Cas2 and an Antibody Fv: Mutations at the Interface, Trial by Trial

The target is Cas2, a CRISPR-associated endoribonuclease from Chromatiaceae; the chain used may be one domain of it. Cas2 is best known for working with Cas1 when bacteria store new CRISPR spacers.

Target sequence: MAFYLVCFDITEDRARYRVGAALLDYGTRVQRSVFEIEVPSGAELERLREAISQELAEDDDCRFYALCKTCRRRSTDTNGERVAYLPAAVLI

The binder is an antibody Fv, a heavy and a light variable domain.

Starting design: VH: EVQLQQSGPELVKPGASVKISCKASGYTSTVRRINWVKQSHGKSLEWIGDINFWNGQTSYNQKFKARATLTVDKSSSTAYMELRSLTSEDSAVYYCVKYIPRLGSNGDTVVWGTGTTVTVSS VL: DIVMTQSPASLAVSLGQRATISCRASKSESGYGKIVIHWYQQKPGQPPKLLIYLNSDLASGVPVRFSGSGSGTDFTLNIHPVEEEDVATYYCQHPTDDPYTFGSGTKLEIK

Predicted structure:
């Protein structure tokens, strides 16, 4: 599993909704156009990137920033709470 | 095509719990996030919550958060919803639901599970 | 929470005529952007079926006599001409962010 911070600037409402919905399959929306995702393989990442590119207009942008484990452990919000990690699995 | 097969009907007593299954088949690699929806007798539809198959992340409608638990078994492509402390108001049909956007084209789909009827006997 | 108000609650229409169903959202935007809606058709004893997505797009296999329109807070489903097979309950849904809310439904009957 590889972890990415994904952010986009997509102007058309329908494309923006569809890209957001696709990214929610891999992780969490943390801000309006910012997602923290995990992707199981490079092949899946490439399929996801290609699919998103099909929704983008010429002035739109979508960026994937790879985050290593060390960088994730050091990541916090303004309250000092950890970010960029997988939420705990839900139990019974 | 993706299919969502749910467990069979449940007849339970007030105060008990129920656990409903939703097994994904077909193109299961596209089934990463499953929603759960309640349909009460008399036609109202309510979103309960969702769960991500790969990381177990959940979101809940606050109305259900205290009593509902969503879980997944990734190896069997099966999602579960447990509802605790049942009352007669929990008698309903419960659906698992998946929206599948088709990026770069049209023809988005929503796949609804077969539905699980829960009857809470008074 | 965005409340979806659907009208009318029931509608009786002659074969071949137009049915018009309205859905109104309590807000035009969520925390994640302008809202879009989906429309579902539910026949007795069946799960709901996607009819229209993203306000106006037809789901696969849905006949062109169904159409969706609207933006902001006001959305409309039209059926023209109405056929026997259209007897069902119709729901709008706001899917933009949680909680994802549904309208109360509109029951269509043939008179």
């Amino acid at each position: 599993m590889a972890f990415y911070l994904v952010c986009f600037d997509i102007t058309e409402d329908r494309a923006r909704y569809r890209v957001g919905a696709a990214l929610l399959d891999y992780g969490t929306r943390v801000q309006r156009s910012v997602f923290e995702i995990e992707v199981p393989s490079g092949a899946e990442l490439e399929r996801l990137r290609e699919a998103i590119s099909q929704e983008l207009a010429e002035d739109d942008d979508c960026r994937f920033y790879a985050l290593c484990k060390t960088c994730r452990r050091r990541s916090t919000d303004t309250n000092g709470e950890r970010v960029a990690y997988l939420p705990a699995a839900v139990l019974i | 095509e993706v299919q969502l097969q749910q467990s069979g009907p449940e007849l339970v007593k007030p105060g008990a719990s129920v656990k409903i299954s939703c097994k994904a088949s077909g193109y299961t690699s596209t089934v990463r996030r499953i929603n759960w929806v309640k349909q009460s007798h008399g036609k109202s539809l309510e979103w309960i919550g969702d769960i991500n198959f790969w990381n177990g992340q959940t979101s809940y409608n606050q109305k259900f958060k205290a009593r509902a638990t969503l879980t997944v078994d990734k190896s069997s492509s099966t999602a579960y919803m447990e509802l605790r402390s049942l009352t007669s108001e929990d008698s309903a049909v419960y659906y698992c639901v998946k929206y599948i956007p088709r990026l770069g084209s049209n023809g988005d789909t929503v796949v609804w599970g077969t539905g699980t009827t829960v009857t809470v006997s008074s | 929470d965005i409340v979806m108000t659907q009208s009318p609650a029931s509608l009786a229409v002659s074969l071949g005529q137009r049915a018009t169903i309205s859905c109104r959202a309590s807000k035009s935007e969520s925390g994640y952007g302008k809202i879009v809606i989906h429309w579902y058709q539910q026949k007795p004893g069946q799960p709901p079926k996607l009819l229209i997505y993203l306000n106006s797009d037809l789901a696969s296999g849905v006949p062109v006599r169904f159409s969706g329109s609207g933006s902001g807070t006001d959305f409309t489903l039209n059926i023209h001409p109405v056929e026997e097979e259209d007897v069902a309950t119709y729901y709008c849904q706001h899917p933009t962010d949680d909680p994802y809310t549904f309208g109360s439904g509109t029951k269509l009957e043939i008179k």

Binder residues carry the prefix H: (heavy) or L: (light); a residue without a prefix belongs to the target. Numbers simply count along each chain, so they differ from the usual antibody schemes. Nothing here has been tested at the bench: the structures, the contacts and every verdict on binding come from computation.

The starting design sits over the target helix that runs through R14, Y17, R18, A21 and D25, and reaches the strand residues beyond it. Charge is prominent. H:K98 pairs with D25, H:D108 with R18, H:R32 with E44, L:D57 with R14 and L:E29 with R32. Between these salt bridges lie greasier contacts: H:L103 nestles among R18, A22, A51, I52 and E55, while H:Y99, L:V36, L:L54 and L:P95 all touch Y17. Each trial below mutates the parent sequence, meaning the best design so far.

1. Would H:N52→E/L:D57→F, one mutation in CDR-H2 and one in CDR-L2, likely compromise the hold of the binder on the target?
Prediction: Yes, likely compromising it; the parent sequence stays as it is. H:N52 hydrogen-bonds to the backbone of D25, whereas H:E52 only grazes L24 and G27. L:D57 gives up its salt bridge with R14, and L:F57 lies against that arginine instead. One possible reason is that a negative charge at H:52 is poorly suited to the neighbourhood of D25, but the two mutations come together and cannot be judged apart.

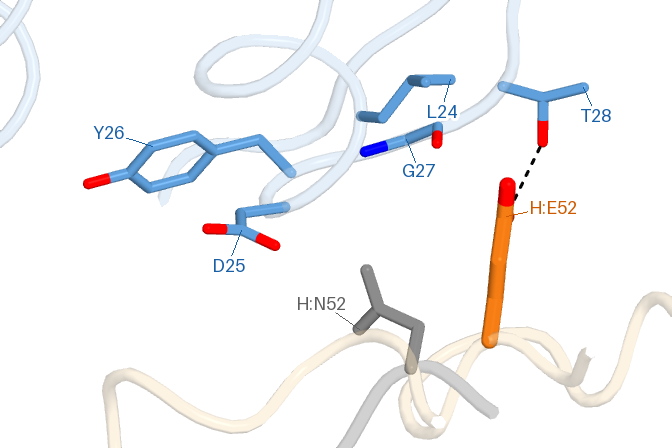
H:N52→E, with the old side chain in gray, the new one in orange and target residues L24, D25, Y26, G27 and T28 in blue. Dashes in these pictures mark polar contacts in a single prediction; the description keeps to bonds found in a majority of the models.

2. Would you expect H:D108→Y, in CDR-H3, to loosen this binder's hold on the target?
Prediction: Yes, it loosens, and the parent sequence is kept. H:D108 forms a salt bridge with R18; H:Y108 instead hydrogen-bonds to Y17 and rests against it. Elsewhere H:R33 gains hydrogen bonds to the backbone of L24 and G27, but H:Y99 loses Y17 and A21, and H:R102 loses its backbone hydrogen bond to R18. The likely cost is the missing negative charge opposite R18.

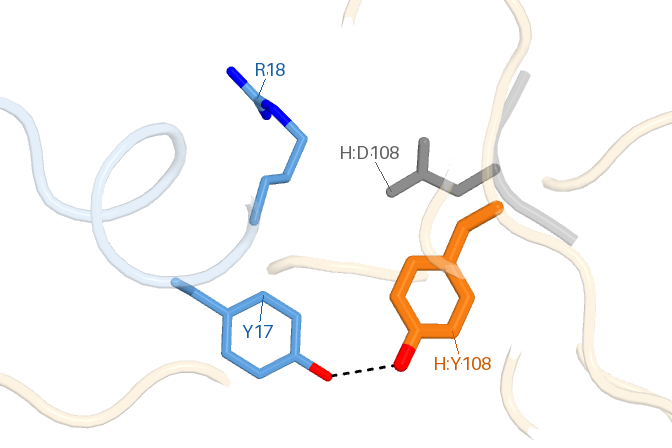
H:D108→Y beside target residues Y17 and R18.

3. I would be grateful to learn whether the H:G56→A variant, changed in CDR-H2, is expected to keep, gain or lose binding to the target.
Prediction: Likely to keep it, with no real difference from the parent sequence, which stands. H:G56 has only marginal contact with A89 and V90, and H:A56 has only marginal contact with V90. A single added methyl group probably has little to work with here.

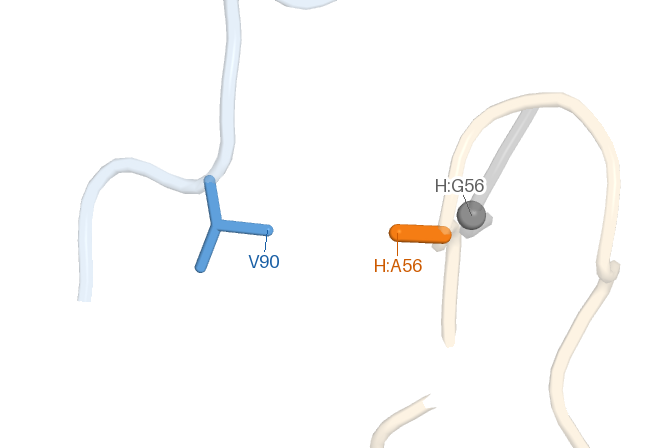
H:G56→A beside target residue V90.

4. Is H:T58→L, also in CDR-H2, harmful or helpful to the complex with the target?
Prediction: Neither; it is roughly neutral, and the parent sequence is unchanged. Neither the threonine nor the leucine keeps a lasting contact with the target. Swapping a polar side chain for a greasy one probably matters little where the target is not firmly touched.

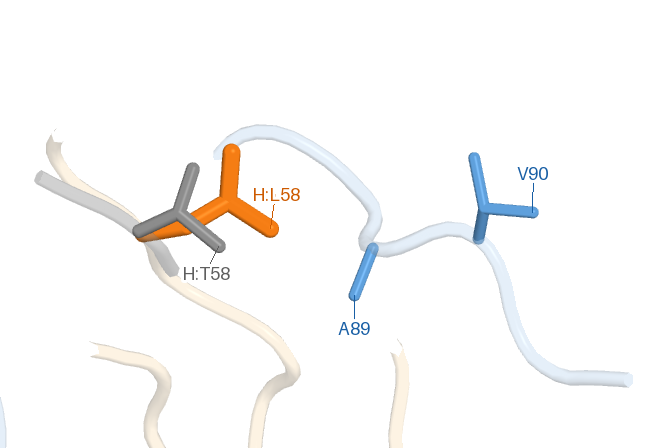
H:T58→L, drawn with target residues A89 and V90.

5. How does H:R32→K/L:D57→W, spanning CDR-H1 and CDR-L2, alter the way the binder recognises the target?
Prediction: Recognition is about unchanged, so neither mutation is carried forward. H:K32 keeps the salt bridge with E44 and the contacts with D25 and Y26, and adds a hydrogen bond to Y26. L:W57 trades the salt bridge with R14 for contact with R14 and R18. Lysine probably serves at H:32 because it keeps the positive charge facing E44. Whether one mutation offsets the other is not known.

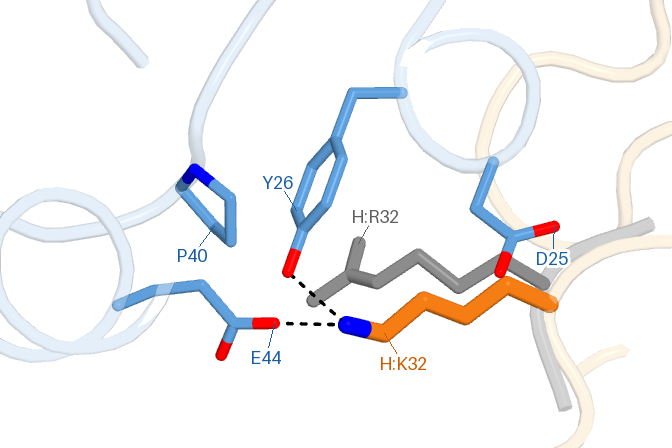
H:R32→K beside target residues D25, Y26, P40 and E44.

6. Would H:N52→I/H:D108→A, in CDR-H2 and CDR-H3, likely compromise the hold of the binder on the target?
Prediction: Unlikely; the hold probably stays about the same, and the parent sequence remains. H:I52 swaps the hydrogen bond to the backbone of D25 for contact with D25, Y26 and G27. H:A108 loses the salt bridge with R18 and touches nothing steadily. Nearby, H:Y99 loses A21, H:P101 loses A22 and H:R102 loses its backbone hydrogen bond to R18, while H:R33 gains one to the backbone of L24. On the light chain, L:Y32 picks up F35 and L:H38 picks up Y17. The greasy contact at H:52 may make up for the lost charge at H:108, though the pair cannot prove it.

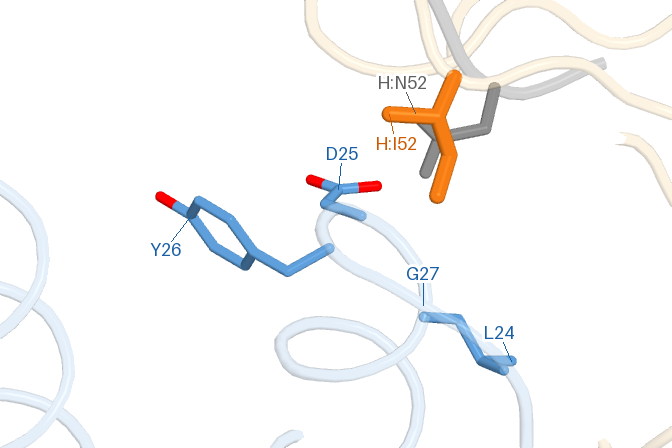
H:N52→I beside target residues L24, D25, Y26 and G27.

7. Would you expect L:Y32→W, in CDR-L1, to loosen this binder's hold on the target?
Prediction: No, the hold is about unchanged, and the parent sequence stays. L:Y32 rests against R29. L:W32 reaches further, touching Y17, G20, L24, R29 and F35 and making a backbone hydrogen bond to R16, while L:D97 gains a salt bridge with R29. The contacts do not explain why so much extra surface brings no predicted benefit.

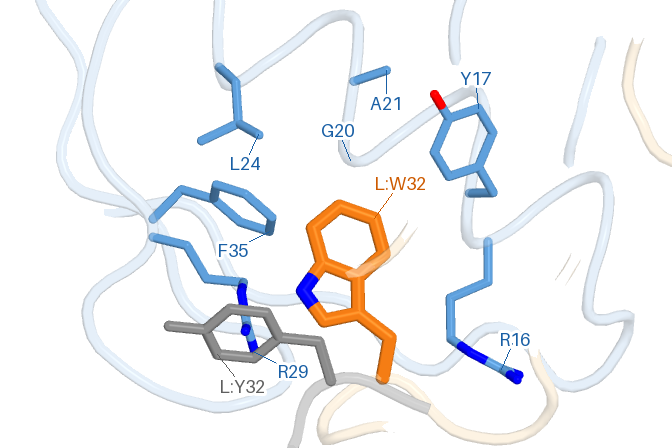
L:Y32→W among target residues R16, Y17, G20, A21, L24, R29 and F35.

8. I would be grateful to learn whether the H:Y99→D variant, changed in CDR-H3, is expected to keep, gain or lose binding to the target.
Prediction: Likely to lose binding, and by a large margin; the parent sequence is kept. H:Y99 lies against Y17 and A21. With aspartate there, the model cannot place the binder reliably, so no new contacts can be read. A possible reason is the added negative charge: the neighbouring H:K98 pairs with D25, which is itself negative.

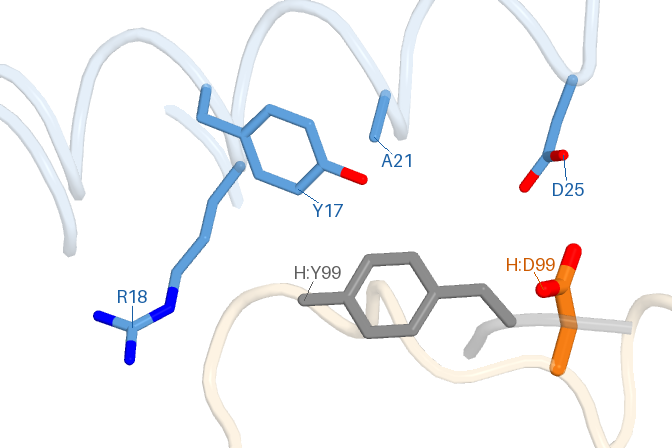
H:Y99→D, drawn with target residues Y17, R18, A21 and D25.

9. Is H:W54→Y/L:K34→F, in CDR-H2 and CDR-L1, harmful or helpful to the complex with the target?
Prediction: Helpful, and both mutations enter the parent sequence. H:W54 touches P40; H:Y54 touches P40 and M1. L:K34 lies against D13; L:F34 keeps D13 and adds Y17. Around them, L:G31 gains a backbone hydrogen bond to R29, and L:Y32 gains contact with R16 and Y17. An aromatic ring at L:34 probably suits the aromatic Y17 better than a charged lysine does, but the credit belongs to the pair.

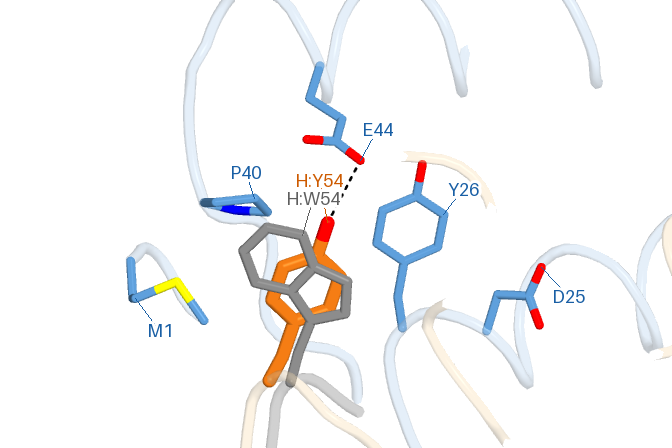
H:W54→Y beside target residues M1, D25, Y26, P40 and E44.

10. How does H:Y99→N/L:L54→M, in CDR-H3 and CDR-L2, alter the way the binder recognises the target?
Prediction: Recognition is about unchanged, and the parent sequence carries on without them. H:N99 gives up Y17 and A21 and merely brushes D25. L:M54 still covers R14, Y17 and R18, and adds a backbone hydrogen bond to R14. H:P101 gains contact with D25, but three links to R18 vanish: the backbone hydrogen bonds of H:R102 and H:S105, and the salt bridge of H:D108. The contacts do not explain why such losses cost so little. Asparagine is at least uncharged, unlike the aspartate of trial 8.

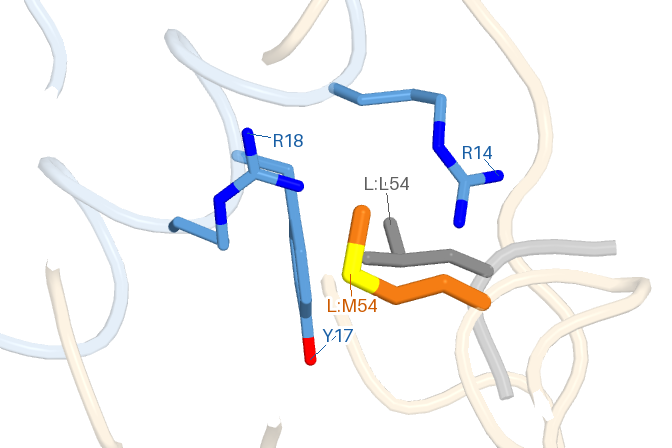
L:L54→M beside target residues R14, Y17 and R18.

11. Would L:Y32→K/L:D57→N, in CDR-L1 and CDR-L2, likely compromise the hold of the binder on the target?
Prediction: Yes, likely compromising it severely; the parent sequence is untouched. There, L:Y32 rests against R16, Y17, G20 and R29 and makes a backbone hydrogen bond to R16, while L:D57 holds R14 through a salt bridge. The variant gets no dependable placement, so its contacts are unknown. Both mutations shift the binder's charge the wrong way for a patch rich in arginine, which may be the reason; their shares cannot be separated.

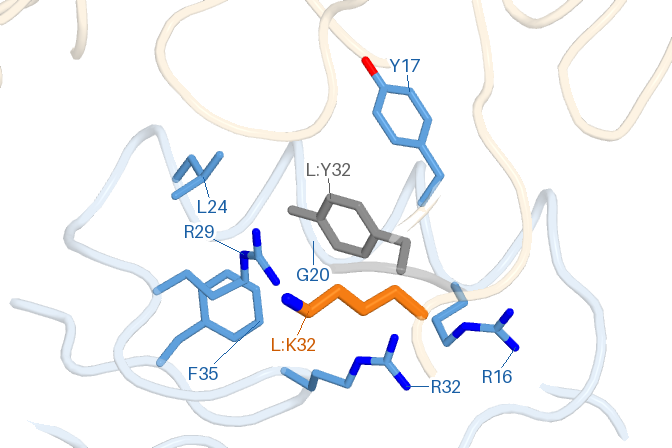
L:Y32→K, laid onto the earlier design's pose, with target residues R16, Y17, G20, L24, R29, R32 and F35.

12. Would you expect H:N52→V/L:G31→N, in CDR-H2 and CDR-L1, to loosen this binder's hold on the target?
Prediction: No, it tightens it, and both mutations join the parent sequence. H:V52 exchanges the hydrogen bond to the backbone of D25 for contact with D25 and Y26. L:N31 loses a backbone hydrogen bond to R29 but lies against that residue. H:R33 gains contact with D25 and L:Y32 a hydrogen bond to R29, while H:P101 loses A22 and L:D97 loses its salt bridge with R29. A small greasy side chain at H:52 probably suits the surface by Y26, though the gain is shared.

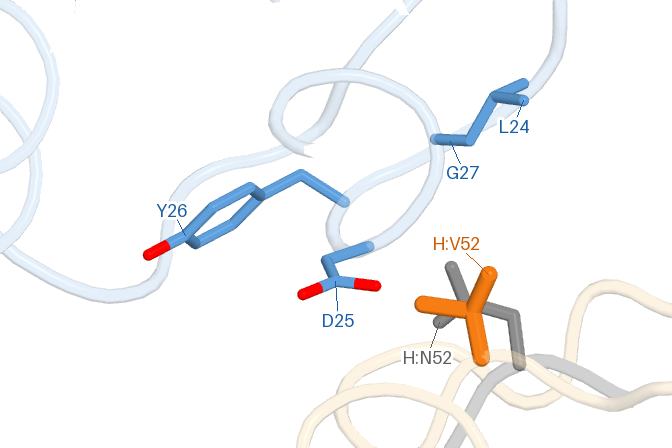
H:N52→V beside target residues L24, D25, Y26 and G27.

13. I would be grateful to learn whether the L:P95→V variant, changed in CDR-L3, is expected to keep, gain or lose binding to the target.
Prediction: Likely to gain binding, so valine is carried forward. L:P95 rests against Y17; L:V95 instead makes a backbone hydrogen bond to Y17. L:L54 loses its backbone hydrogen bond to R14. The new hydrogen bond may be what helps, but with one gained and one lost, the contacts explain the result only in part.

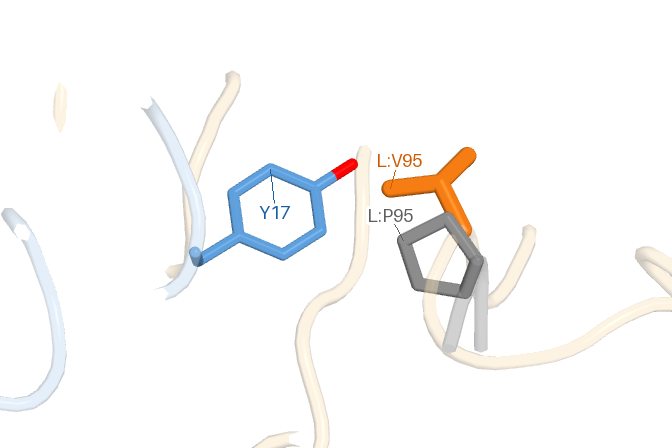
L:P95→V beside target residue Y17.

14. Is H:P101→V, in CDR-H3, harmful or helpful to the complex with the target?
Prediction: Helpful, and the parent sequence takes it up. H:P101 has by now only a fleeting contact with D25, whereas H:V101 settles against R18. The gain probably comes from this added contact, with valine's greasy side chain covering part of the long arginine.

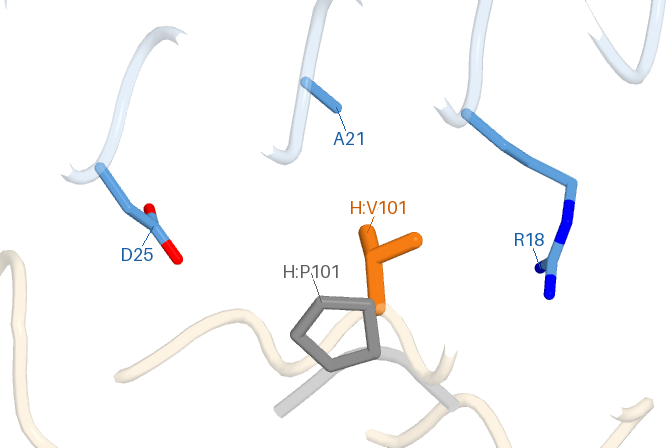
H:P101→V beside target residues R18, A21 and D25.

15. How does H:G56→E/L:Y32→L, in CDR-H2 and CDR-L1, alter the way the binder recognises the target?
Prediction: Recognition worsens, and the parent sequence stays. H:E56 loses the glancing contact that H:G56 has with A89. L:L32 keeps Y17 and the backbone hydrogen bond to R16, but loses G20 and both the contact and the hydrogen bond with R29. H:V101 gains A21, and L:V95 now rests against Y17 in place of its backbone hydrogen bond. Leucine has neither tyrosine's ring nor its hydroxyl, which may explain the loss of R29; the part played by H:E56 is unresolved.

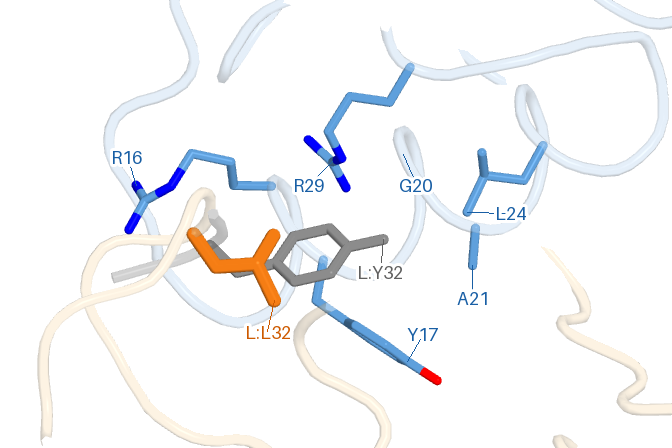
L:Y32→L among target residues R16, Y17, G20, A21, L24 and R29.

16. Would L:D57→E, in CDR-L2, likely compromise the hold of the binder on the target?
Prediction: Unlikely; the hold probably stays about the same, and the parent sequence keeps its aspartate. Both side chains form a salt bridge with R14. The shared negative charge probably matters more here than the slightly greater length of glutamate.

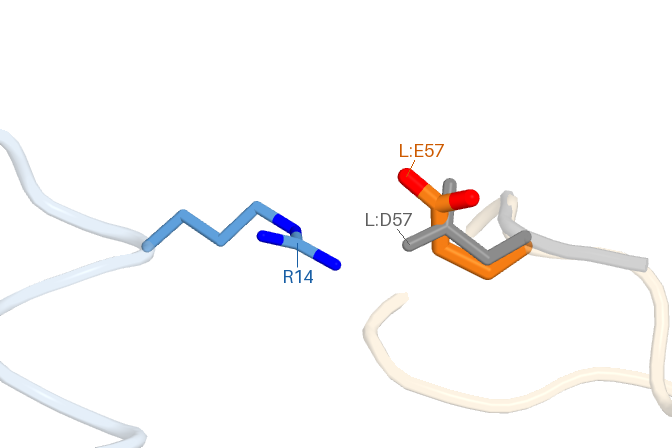
L:D57→E beside target residue R14.

17. Would you expect H:D108→G/L:Y100→F, in CDR-H3 and CDR-L3, to loosen this binder's hold on the target?
Prediction: Yes, it loosens, and neither mutation is kept. H:G108 loses the salt bridge with R18 and touches nothing steadily; L:F100 loses the faint contact L:Y100 has with L24. H:R33 also loses its contact and salt bridge with D25, and H:V52 loses Y26. New contacts from H:V101 to A21 and H:L103 to V19, and a backbone hydrogen bond from L:L54 to R14, do not make up for this. The missing charge opposite R18 is a likely cause, though not an isolated one.

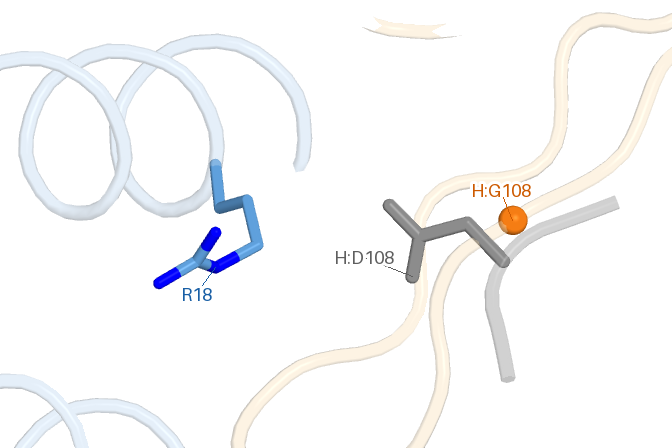
H:D108→G beside target residue R18.

The best design overall is therefore the parent sequence as it stands after trial 14. It carries H:N52→V, H:W54→Y, H:P101→V, L:G31→N, L:K34→F and L:P95→V. It is predicted to bind far better than the starting design, and its modelled interface is a confident one.

Final design: VH: EVQLQQSGPELVKPGASVKISCKASGYTSTVRRINWVKQSHGKSLEWIGDIVFYNGQTSYNQKFKARATLTVDKSSSTAYMELRSLTSEDSAVYYCVKYIVRLGSNGDTVVWGTGTTVTVSS VL: DIVMTQSPASLAVSLGQRATISCRASKSESNYGFIVIHWYQQKPGQPPKLLIYLNSDLASGVPVRFSGSGSGTDFTLNIHPVEEEDVATYYCQHVTDDPYTFGSGTKLEIK

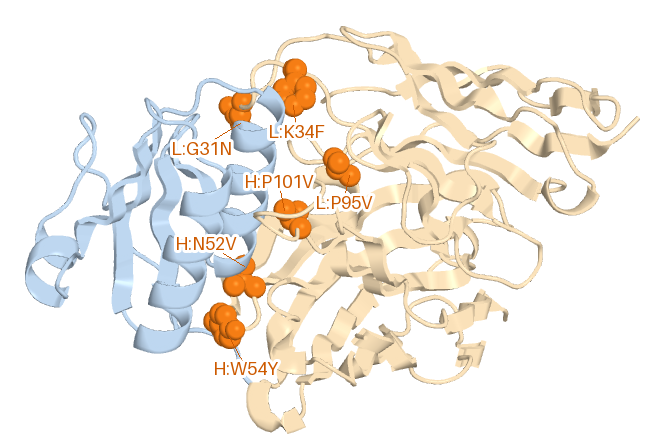
The whole final complex, target in pale blue and binder in pale orange, with the side chains that differ from the start shown as orange spheres.

What does this target want from a binder? The predictions favor matching its charges first. R18 wants a negative side chain at H:108: tyrosine does worse there, as does glycine in a pair, and alanine holds level only alongside H:N52→I. R14 is served by an acid at L:57, aspartate or glutamate alike. Replacements without the charge give mixed results, always in pairs. E44 wants a positive side chain at H:32, where lysine seems to serve as well as arginine. In the final model D25 is met by H:R33 and H:K98, neither of which is ever mutated.

Between the charges, the predictions favor greasy and aromatic side chains. Valine at H:52 and H:101, tyrosine at H:54 and phenylalanine at L:34 all belong to the best design, although only H:P101→V is tested alone. L:32 seems to want an aromatic residue: tryptophan equals tyrosine, while leucine and lysine fare worse in their pairs. H:L103, never varied, fills the greasy spot around A22 and I52.

The predictions advise against a negative charge at H:99 and, less certainly, at H:52, and against a positive one at L:32. They also suggest spending little effort on H:58 or on small changes at H:56, where the target is hardly touched. Finally, more contacts do not guarantee a better prediction, as L:Y32→W shows.